The target was a CENP-V/GFA domain-containing protein from Pseudomonadota.

Target sequence: MNMYTGSCLCGGVAFEIDGELEPIQVCHCQQCRKAQGTALVTNIPVETTQLRWVRGEDLLKGYESTPGKQRVFCRECGSPVLSRLESLPGVVRIRAGLLNEALVTRPAFHFYVDSACNWWSIDDDLPQYPAGRS

Starting nanobody, numbered sequentially along the chain: DVQLQASGGGSVQAGGSLRLSCVASQNDSPPYIMGWYRQVPGSQRERVALIIETRTEYAGSVEGRFTISRDNAKNSIYLQMNNLKPEDSAVYYCRAIYDFLYWGQGTQVTVSS

Co-folded model of the target and the binder:
């Protein structure tokens, strides 16, 4: 049974992810912090072939935070849902906090730690990367 | 573009061993994560092993039998598969995770009873 479900705060947006989840990526970049109002964001990269919208795809709204990058949220409740890059059209980064089931996957690393806030500290032994790798 | 070349598959009797190799081309820096996945026709691709720096993780079905290792100088990973069982038969794929996600070509492993 390798299917996960997720939904926004109001429940208007719902989706399913078919298959195993990749390890969670912990992003400390300033855009992530501002977009979510948090010290960090936990993302799971998901191939679009794994993702199915169950409800509320028409409630999704995108904000282009830099050229070619969309940050997608529910326009009714504001829940951030995913981000995507034009340069990588087959992948989205789902916000892990929207998933309903207990997860087997775990955080794997922190990146963009050069942009981390000064009021919250990383307290694990996971690898920390100053920026991204592509 | 990163290209991944997996090799080392083949046929073996149950209880035997195989070692898979995967080499990533185009190496400005190492990926965040490399891993091995497997797929039986008609089924979902299943994660077998991951390596993140020096930390390794394994599927429960292979823990204690399979060992993933990494050579950053050659931008390569390996999967040592010991005590193979017929249920380990599958196409094995390697994966590299940067900001972008990459799959290698598969290599067939067949374990006969």
């Amino acid at each position: 049974m390798n299917m996960y479900t997720g939904s926004c705060l109001c429940g208007g947006v719902a989706f399913e992810i078919d298959g195993e989840l990749e390890p969670i990526q912990v992003c400390h970049c300033q855009q992530c912090r501002k977009a979510q109002g948090t010290a960090l964001v936990t993302n799971i990269p998901v191939e679009t072939t794994q993702l199915r919208w169950v409800r509320g795809e028409d409630l999704l709204k995108g904000y282009e935070s830099t050229p070619g990058k969309q940050r997608v949220f529910c326009r009714e409740c504001g829940s951030p849902v995913l981000s995507r890059l034009e340069s990588l059209p087959g992948v989205v980064r789902i916000r892990a906090g929207l998933l309903n089931e207990a997860l087997v996957t775990r955080p794997a690393f922190h990146f963009y730690v050069d942009s981390a806030c000064n009021w919250w500290s990383i307290d694990d032994d996971l690898p920390q990367y100053p920026a991204g790798r592509s | 573009d990163v290209q991944l070349q997996a090799s080392g598959g083949g046929s073996v009797q149950a209880g035997g061993s195989l070692r898979l190799s995967c080499v990533a081309s185009q190496n400005d820096s190492p990926p965040y994560i490399m891993g091995w996945y497997r797929q039986v026709p008609g089924s979902q691709r299943e994660r077998v092993a991951l390596i993140i720096e020096t930390r390794t993780e394994y599927a429960g079905s292979v823990e204690g039998r399979f060992t993933i290792s990494r050579d950053n100088a050659k931008n390569s990973i390996y999967l040592q598969m010991n005590n193979l069982k017929p249920e380990d038969s599958a196409v094995y794929y390697c994966r590299a995770i940067y900001d972008f996600l990459y799959w290698g070509q598969g290599t067939q492993v067949t374990v006969s009873s």

All structures and binding effects here were computed rather than measured, and they could be mistaken.

The first trial was L50E + L101F, which basically pushed predicted binding far downward. The binder's Leu50, in CDR2, had packed on target Pro23. Glutamate gave up that contact and put a negative charge near target Glu22, a likely source of repulsion. In CDR3, Phe101 kept leucine's contacts with target Pro45 and Val91 and reached Glu22, Val46 and Glu47 too, but the binder's Tyr37 lost its hydrogen bond to Glu22. The two effects could not be separated, and the starting sequence remained the working design.

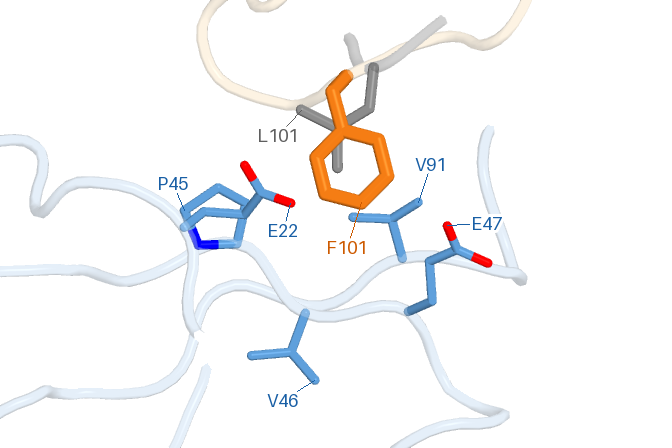
L101F is shown by target Glu22, Pro45, Val46, Glu47 and Val91, with the old side chain gray, the new one orange and the target's residues blue. Each close-up shows one of several predicted models, with close polar atoms joined by dashes; only those that persist from model to model count as bonds in the text.

The next trial, R55W, underperformed the working design in the predictions. Arg55, in the binder's CDR2, had only grazed target Pro107, Ala108 and Leu126, and tryptophan found no steady contact. A large ring presumably gained nothing without a surface to lie against, though such slight contacts did not really explain the decline.

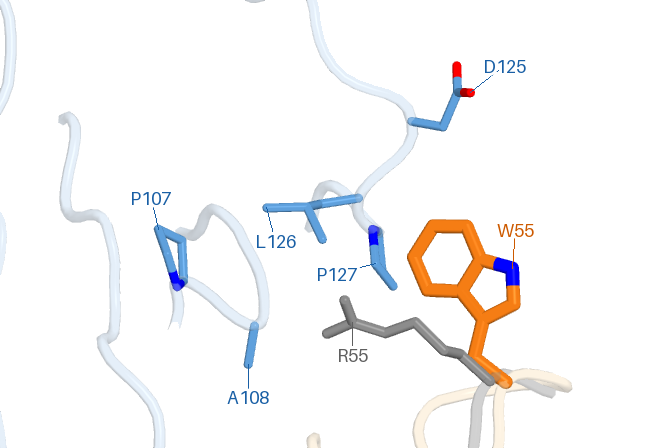
R55W is shown near target Pro107, Ala108, Asp125 and Leu126.

Predicted affinity after E53D + D99Y was reduced. In CDR2, the shorter Asp53 still packed on target Pro127 but lost glutamate's hydrogen bond to target Tyr129. In CDR3, Asp99 had lain along target Gly132, Arg133 and Ser134. Tyrosine packed on target Leu85, Arg93 and Phe111 instead and hydrogen-bonded to Lys69, while losing the backbone hydrogen bond to Arg93. Either edit could have been responsible.

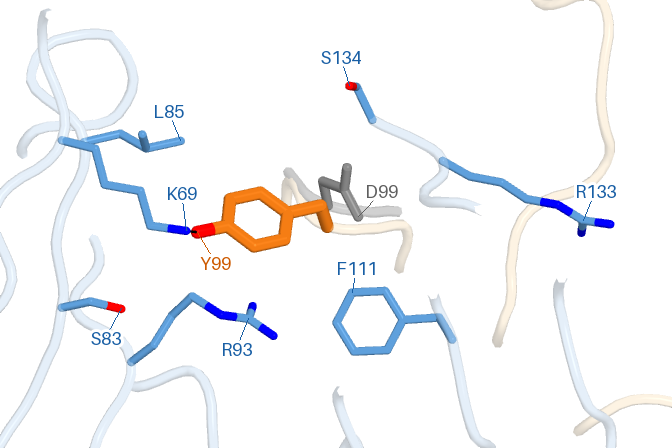
D99Y is shown among target Lys69, Leu85, Arg93, Phe111 and Arg133.

Modelled binding deteriorated sharply after Y32S. The binder's Tyr32, in CDR1, had packed on target Phe109, Phe111, Tyr129, Gly132 and Arg133, and hydrogen-bonded to the Arg133 backbone. Serine touched only Tyr129, with which it formed a hydrogen bond. A small polar group apparently could not replace a ring nestled among three aromatic side chains.

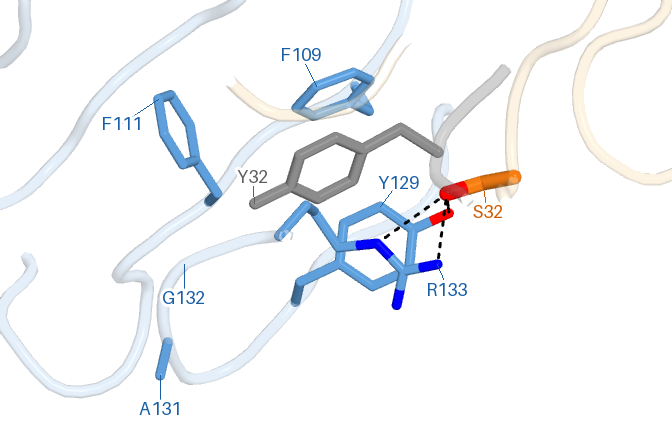
Y32S is shown beside target Phe109, Phe111, Tyr129 and Arg133.

The complex bearing Y32R + R55K was predicted to be much looser than that of the working design. Arg32 was long enough to pack on target Phe109, Tyr129 and Arg133, but it missed Phe111, and its hydrogen bond went to the backbone of Gly132 rather than Arg133. The binder's Pro30 and Asp99 also lost backbone hydrogen bonds to Arg133, while Lys55 made no lasting contact. Position 32 was the likelier cause, although this trial did not isolate it.

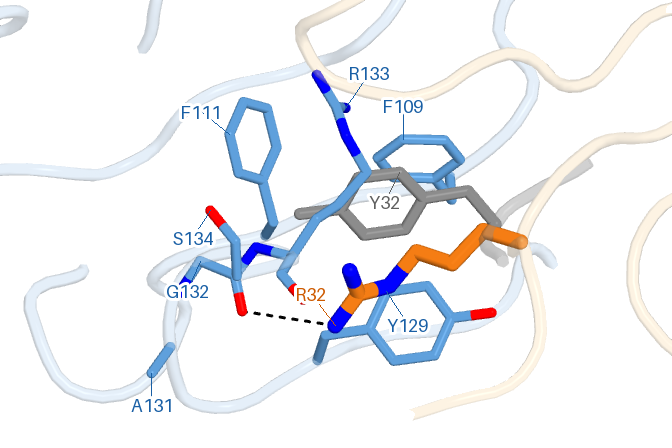
Y32R is shown beside target Phe109, Tyr129, Gly132 and Arg133.

D99E + F100W, both in CDR3, pushed predicted binding upward. Glu99, one carbon longer than aspartate, left the target's C-terminal residues, formed salt bridges with target Lys69 and Arg93, and packed on Arg93 and Phe111. Phe100 had touched only target Leu88, whereas tryptophan also reached Arg84, Leu85, Val91, Val92 and Arg93. Charge pairing and wider burial were both plausible contributors, and the two edits entered the working design together.

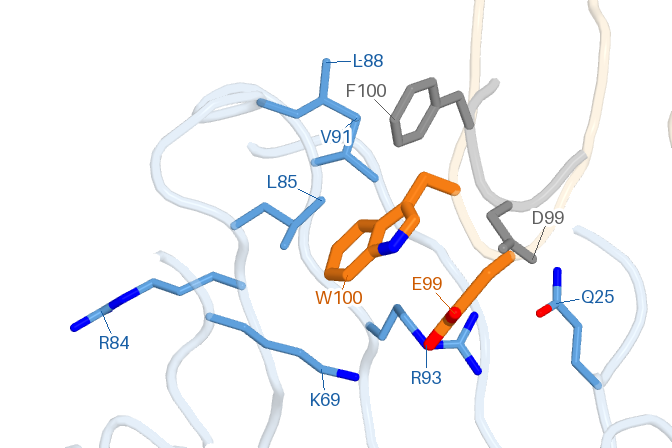
D99E + F100W is shown among target Lys69, Leu85, Leu88, Val91 and Arg93.

I33K + R95P fell far below the working design in the predictions, and the binder could not be placed with confidence. Its Ile33, in CDR1, had packed on target Pro23 and Phe109, while its Arg95, at the base of CDR3, had formed salt bridges with target Glu22 and Glu47. Lysine brought charge to a nonpolar contact, and proline removed a useful charge while constraining the backbone. Either could have disrupted the interface.

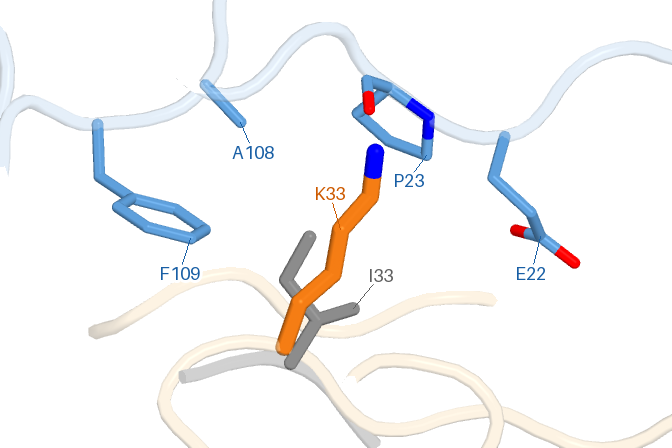
I33K, laid onto the earlier design's pose, is shown near target Pro23 and Phe109.

Computed affinity after W100G improved, and glycine was carried forward. Tryptophan's broad packing on the target, from Arg84 to Arg93, shrank to a glancing contact with Leu88. The binder's Glu99 also lost both salt bridges, though it kept its packing on target Arg93 and Phe111. The contacts did not explain this gain; perhaps glycine let CDR3 adopt a less strained shape. Evidently the favorable prediction needed neither the large ring nor those salt bridges.

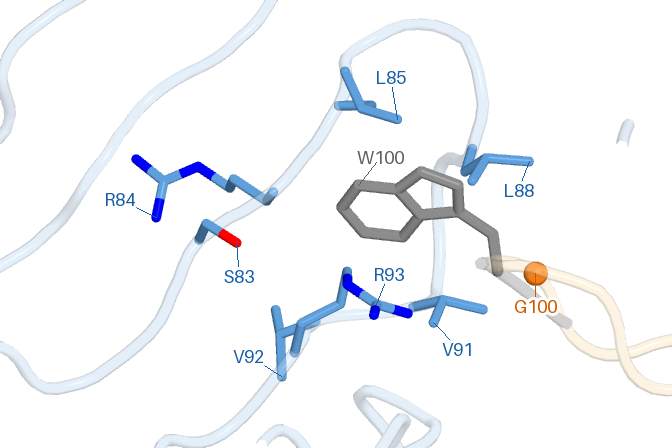
W100G is shown near target Leu85, Leu88, Val91 and Arg93.

Predicted binding deteriorated greatly after I97Y. The binder's Ile97, in CDR3, had packed on target Glu22, and tyrosine did so too, adding a hydrogen bond to it. However, the binder's Tyr37 stopped packing on Glu22, and its Tyr98 lost a backbone hydrogen bond to target Gln25. The ring may have displaced its neighbors, costing more than the new bond returned.

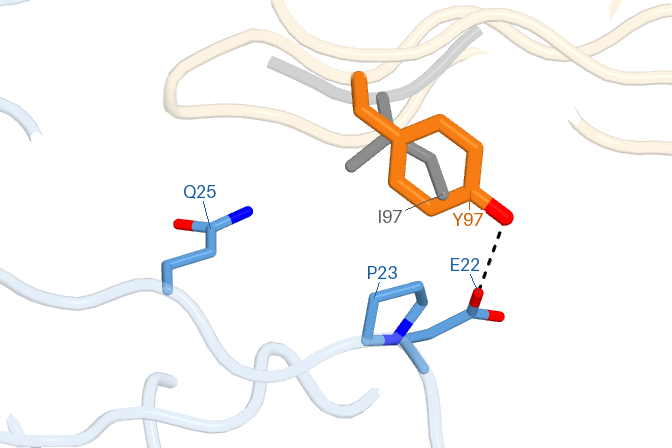
I97Y is shown beside target Glu22, Pro23 and Gln25.

With I97L, the modelled complex was likely looser than with the working design. Leucine still packed on target Glu22, yet the same Tyr37 and Tyr98 contacts vanished from the binder, along with Tyr98's packing on target Arg133. Leucine and isoleucine are isomers, so shape seemed to matter here: isoleucine's branch close to the backbone may have helped hold CDR3 in position.

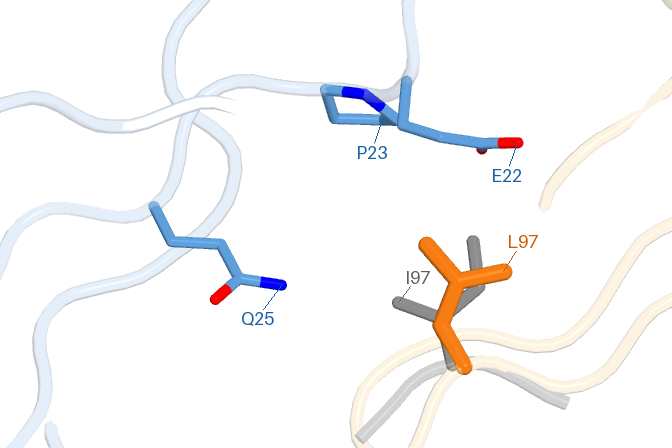
I97L is shown beside target Glu22, Pro23 and Gln25.

Y32I moved predicted binding downward. Isoleucine preserved packing on target Phe109, Tyr129 and Arg133, but lost Phe111 and the hydrogen bond to the Arg133 backbone. The binder's Glu99 also came away from target Arg93 and Phe111. Nonpolar bulk seemed to do part of tyrosine's job, without its reach or its hydroxyl.

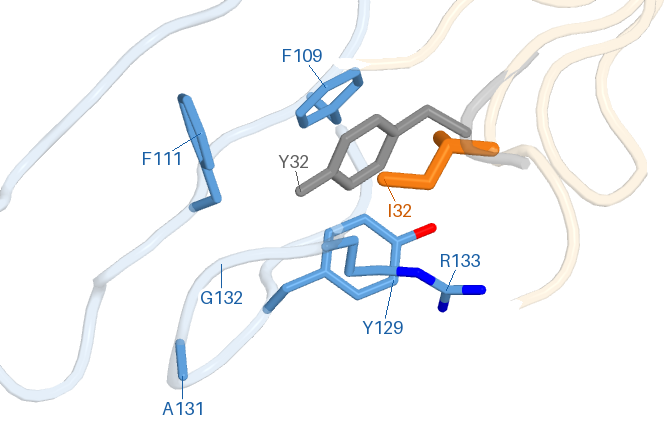
Y32I is shown beside target Phe109, Phe111, Tyr129 and Arg133.

N27Y outperformed the working design in the predictions and was carried forward. At this CDR1 position, asparagine and tyrosine alike only brushed target Ser134. The change lay next door, where the binder's Asp28 and Ser29 each gained a backbone-to-backbone hydrogen bond with Ser134. The benefit was therefore probably indirect, with tyrosine favoring a loop shape that paired with the target's C-terminus.

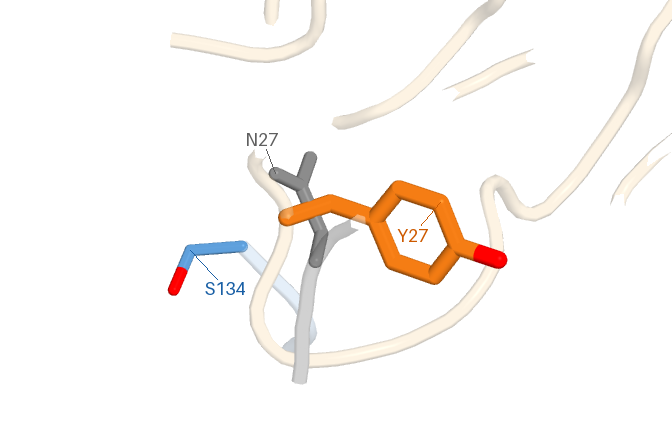
N27Y is shown near target Ser134.

Predicted affinity after L50I + L101I was greatly reduced. The binder's Ile50 still packed on target Pro23, and Ile101 kept target Pro45 and Val91 while trading Val46 for Glu47. Elsewhere, the binder's Asp28 and Ser29 lost their bonds to target Ser134, and Tyr37 lost its packing on target Glu22. Moving the side-chain branches may have shifted the whole binder, but the modest local changes did not reveal which edit mattered.

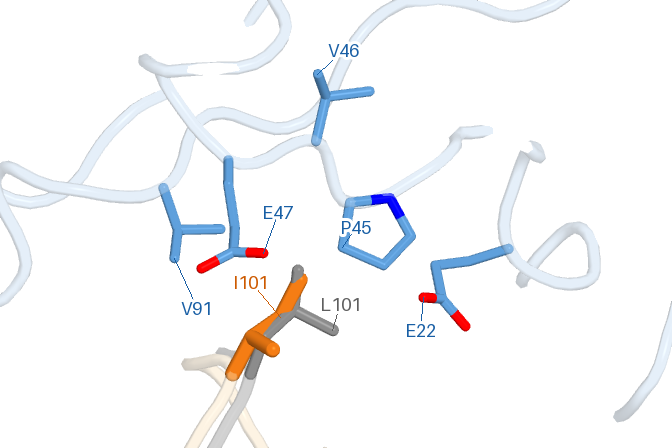
L101I is shown among target Pro45, Val46, Glu47 and Val91.

Computed binding deteriorated steeply after Y32K. Lysine packed on target Phe109 and Tyr129 but lost Phe111 and all contact with Arg133, and the binder's Asp28 and Ser29 released target Ser134. A flexible, positively charged chain was probably a poor substitute for a flat ring, especially near the target's own positive Arg133.

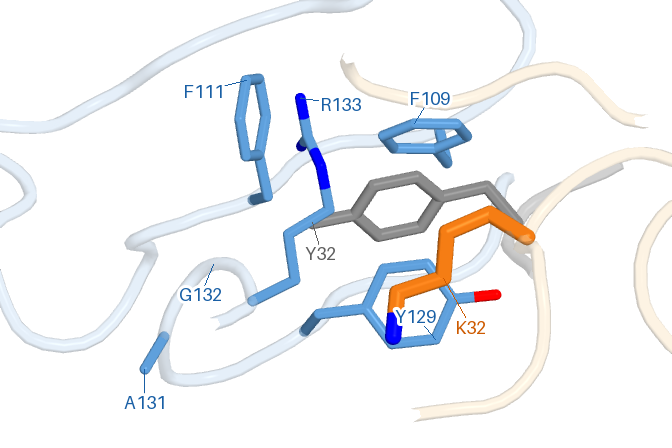
Y32K is shown beside target Phe109, Phe111, Tyr129 and Arg133.

The complex bearing I33R was predicted to be far looser, and no reliable binding arrangement emerged. Isoleucine had supplied a compact nonpolar contact with target Pro23 and Phe109, where arginine's long, charged side chain was presumably hard to accommodate. Unlike the earlier lysine, this edit came alone, so a change at binder position 33 was enough to unsettle the model.

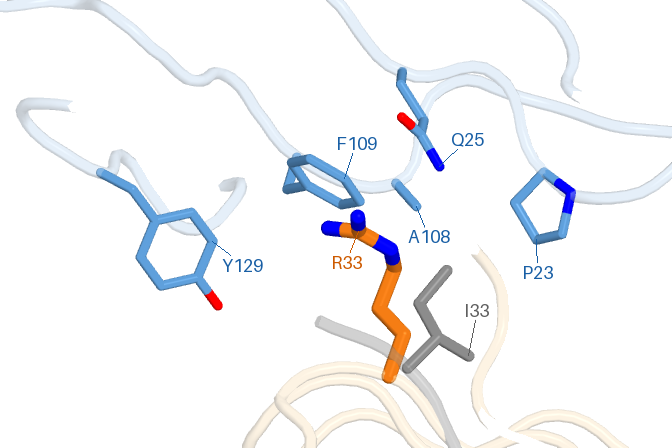
I33R, laid onto the earlier design's pose, is shown near target Pro23 and Phe109.

Y32W pushed predicted binding downward. Tryptophan retained all of tyrosine's packing partners and added target Gln25 and Gly132. However, it lost the hydrogen bond to the target's Arg133 backbone, and the binder's Asp28 and Ser29 no longer paired with Ser134. Every replacement for Tyr32 had lost that bond to Arg133, suggesting that the site favored tyrosine's combination of ring size and hydrogen bonding.

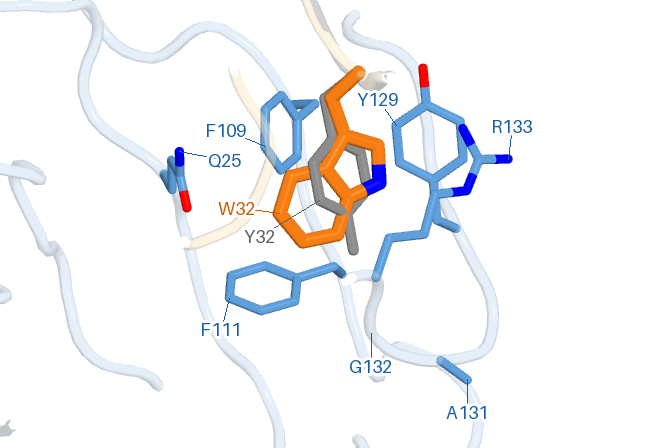
Y32W is shown among target Gln25, Phe109, Phe111, Tyr129 and Arg133.

L101S underperformed the working design by a wide predicted margin. The binder's Leu101 had packed on target Pro45, Val46 and Val91, whereas serine made only faint contact with Glu47 and Val91. The binder's Ile97 also came off target Glu22. A short polar side chain probably left this hydrophobic patch poorly covered.

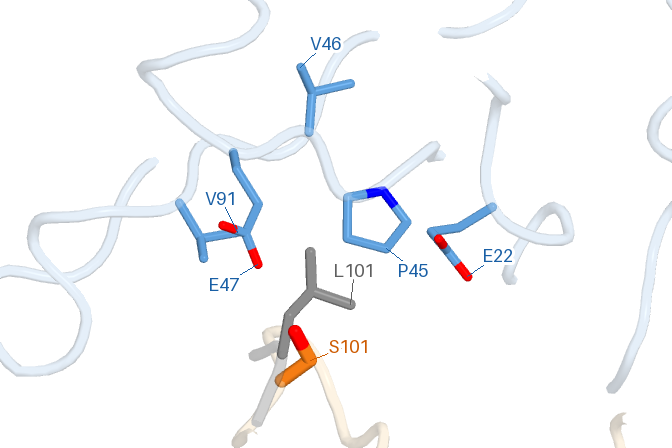
L101S is shown near target Pro45, Val46, Glu47 and Val91.

Modelled affinity after I33F + E99I was much reduced. The binder's Phe33 kept target Pro23 but, despite its greater size, lost Phe109. Ile99 retained the backbone hydrogen bond to target Arg93, but its packing moved from Arg93 and Phe111 to Leu88 and Ser134. It also bonded to the Ser134 backbone, while the binder's Asp28 and Ser29 lost their bonds there. Either edit might have accounted for the drop.

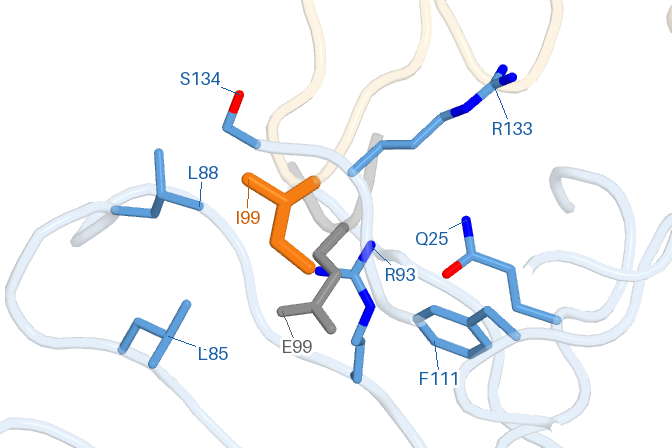
E99I is shown among target Leu88, Arg93, Phe111 and Ser134.

The best design overall carried N27Y + D99E + F100G, the glycine having arrived by way of tryptophan. It was predicted to bind far better than the start, with a confidently modelled interface.

Final sequence: DVQLQASGGGSVQAGGSLRLSCVASQYDSPPYIMGWYRQVPGSQRERVALIIETRTEYAGSVEGRFTISRDNAKNSIYLQMNNLKPEDSAVYYCRAIYEGLYWGQGTQVTVSS

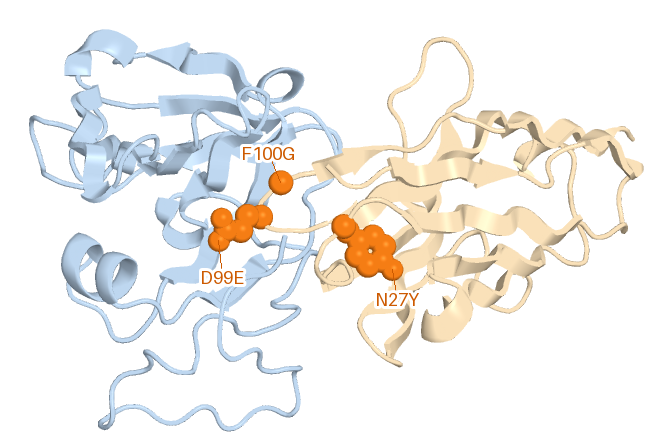
The whole final complex is shown with the target pale blue, the binder pale orange and the side chains that differ from the start as orange spheres.

The predictions favored a binder that covered the target's nonpolar patches with closely fitting side chains. Binder Tyr32 served target Phe109, Phe111 and Tyr129 while bonding to the Arg133 backbone, and smaller, larger and charged replacements all fared worse. Compact, nonpolar Ile33 suited target Pro23 and Phe109, with binder Leu50 also on Pro23. Binder Leu101 covered target Pro45, Val46 and Val91, and Ile97 fitted against target Glu22 better than leucine or tyrosine did.

Around the target's acidic Glu22 and Glu47, the preferred model used positive charges and hydrogen-bond donors, supplied by binder Arg47, Arg95, Tyr37 and Trp103. In CDR2, Glu53 bonded to target Tyr129 and Arg55 paired with target Asp125. The predictions also favored Tyr27, with the neighboring CDR1 backbone bonded to target Ser134, and glycine at binder position 100 next to a Glu99 resting on target Arg93 and Phe111, although that glutamate was never tested alone.

They disfavored positive charge at binder positions 32 and 33, a small polar residue at 101 and, less certainly, an acid at 50 near target Glu22. Extra bulk was no dependable route to tighter predicted binding, since tryptophan at 32 and at 100 touched more of the target than the residues the predictions preferred.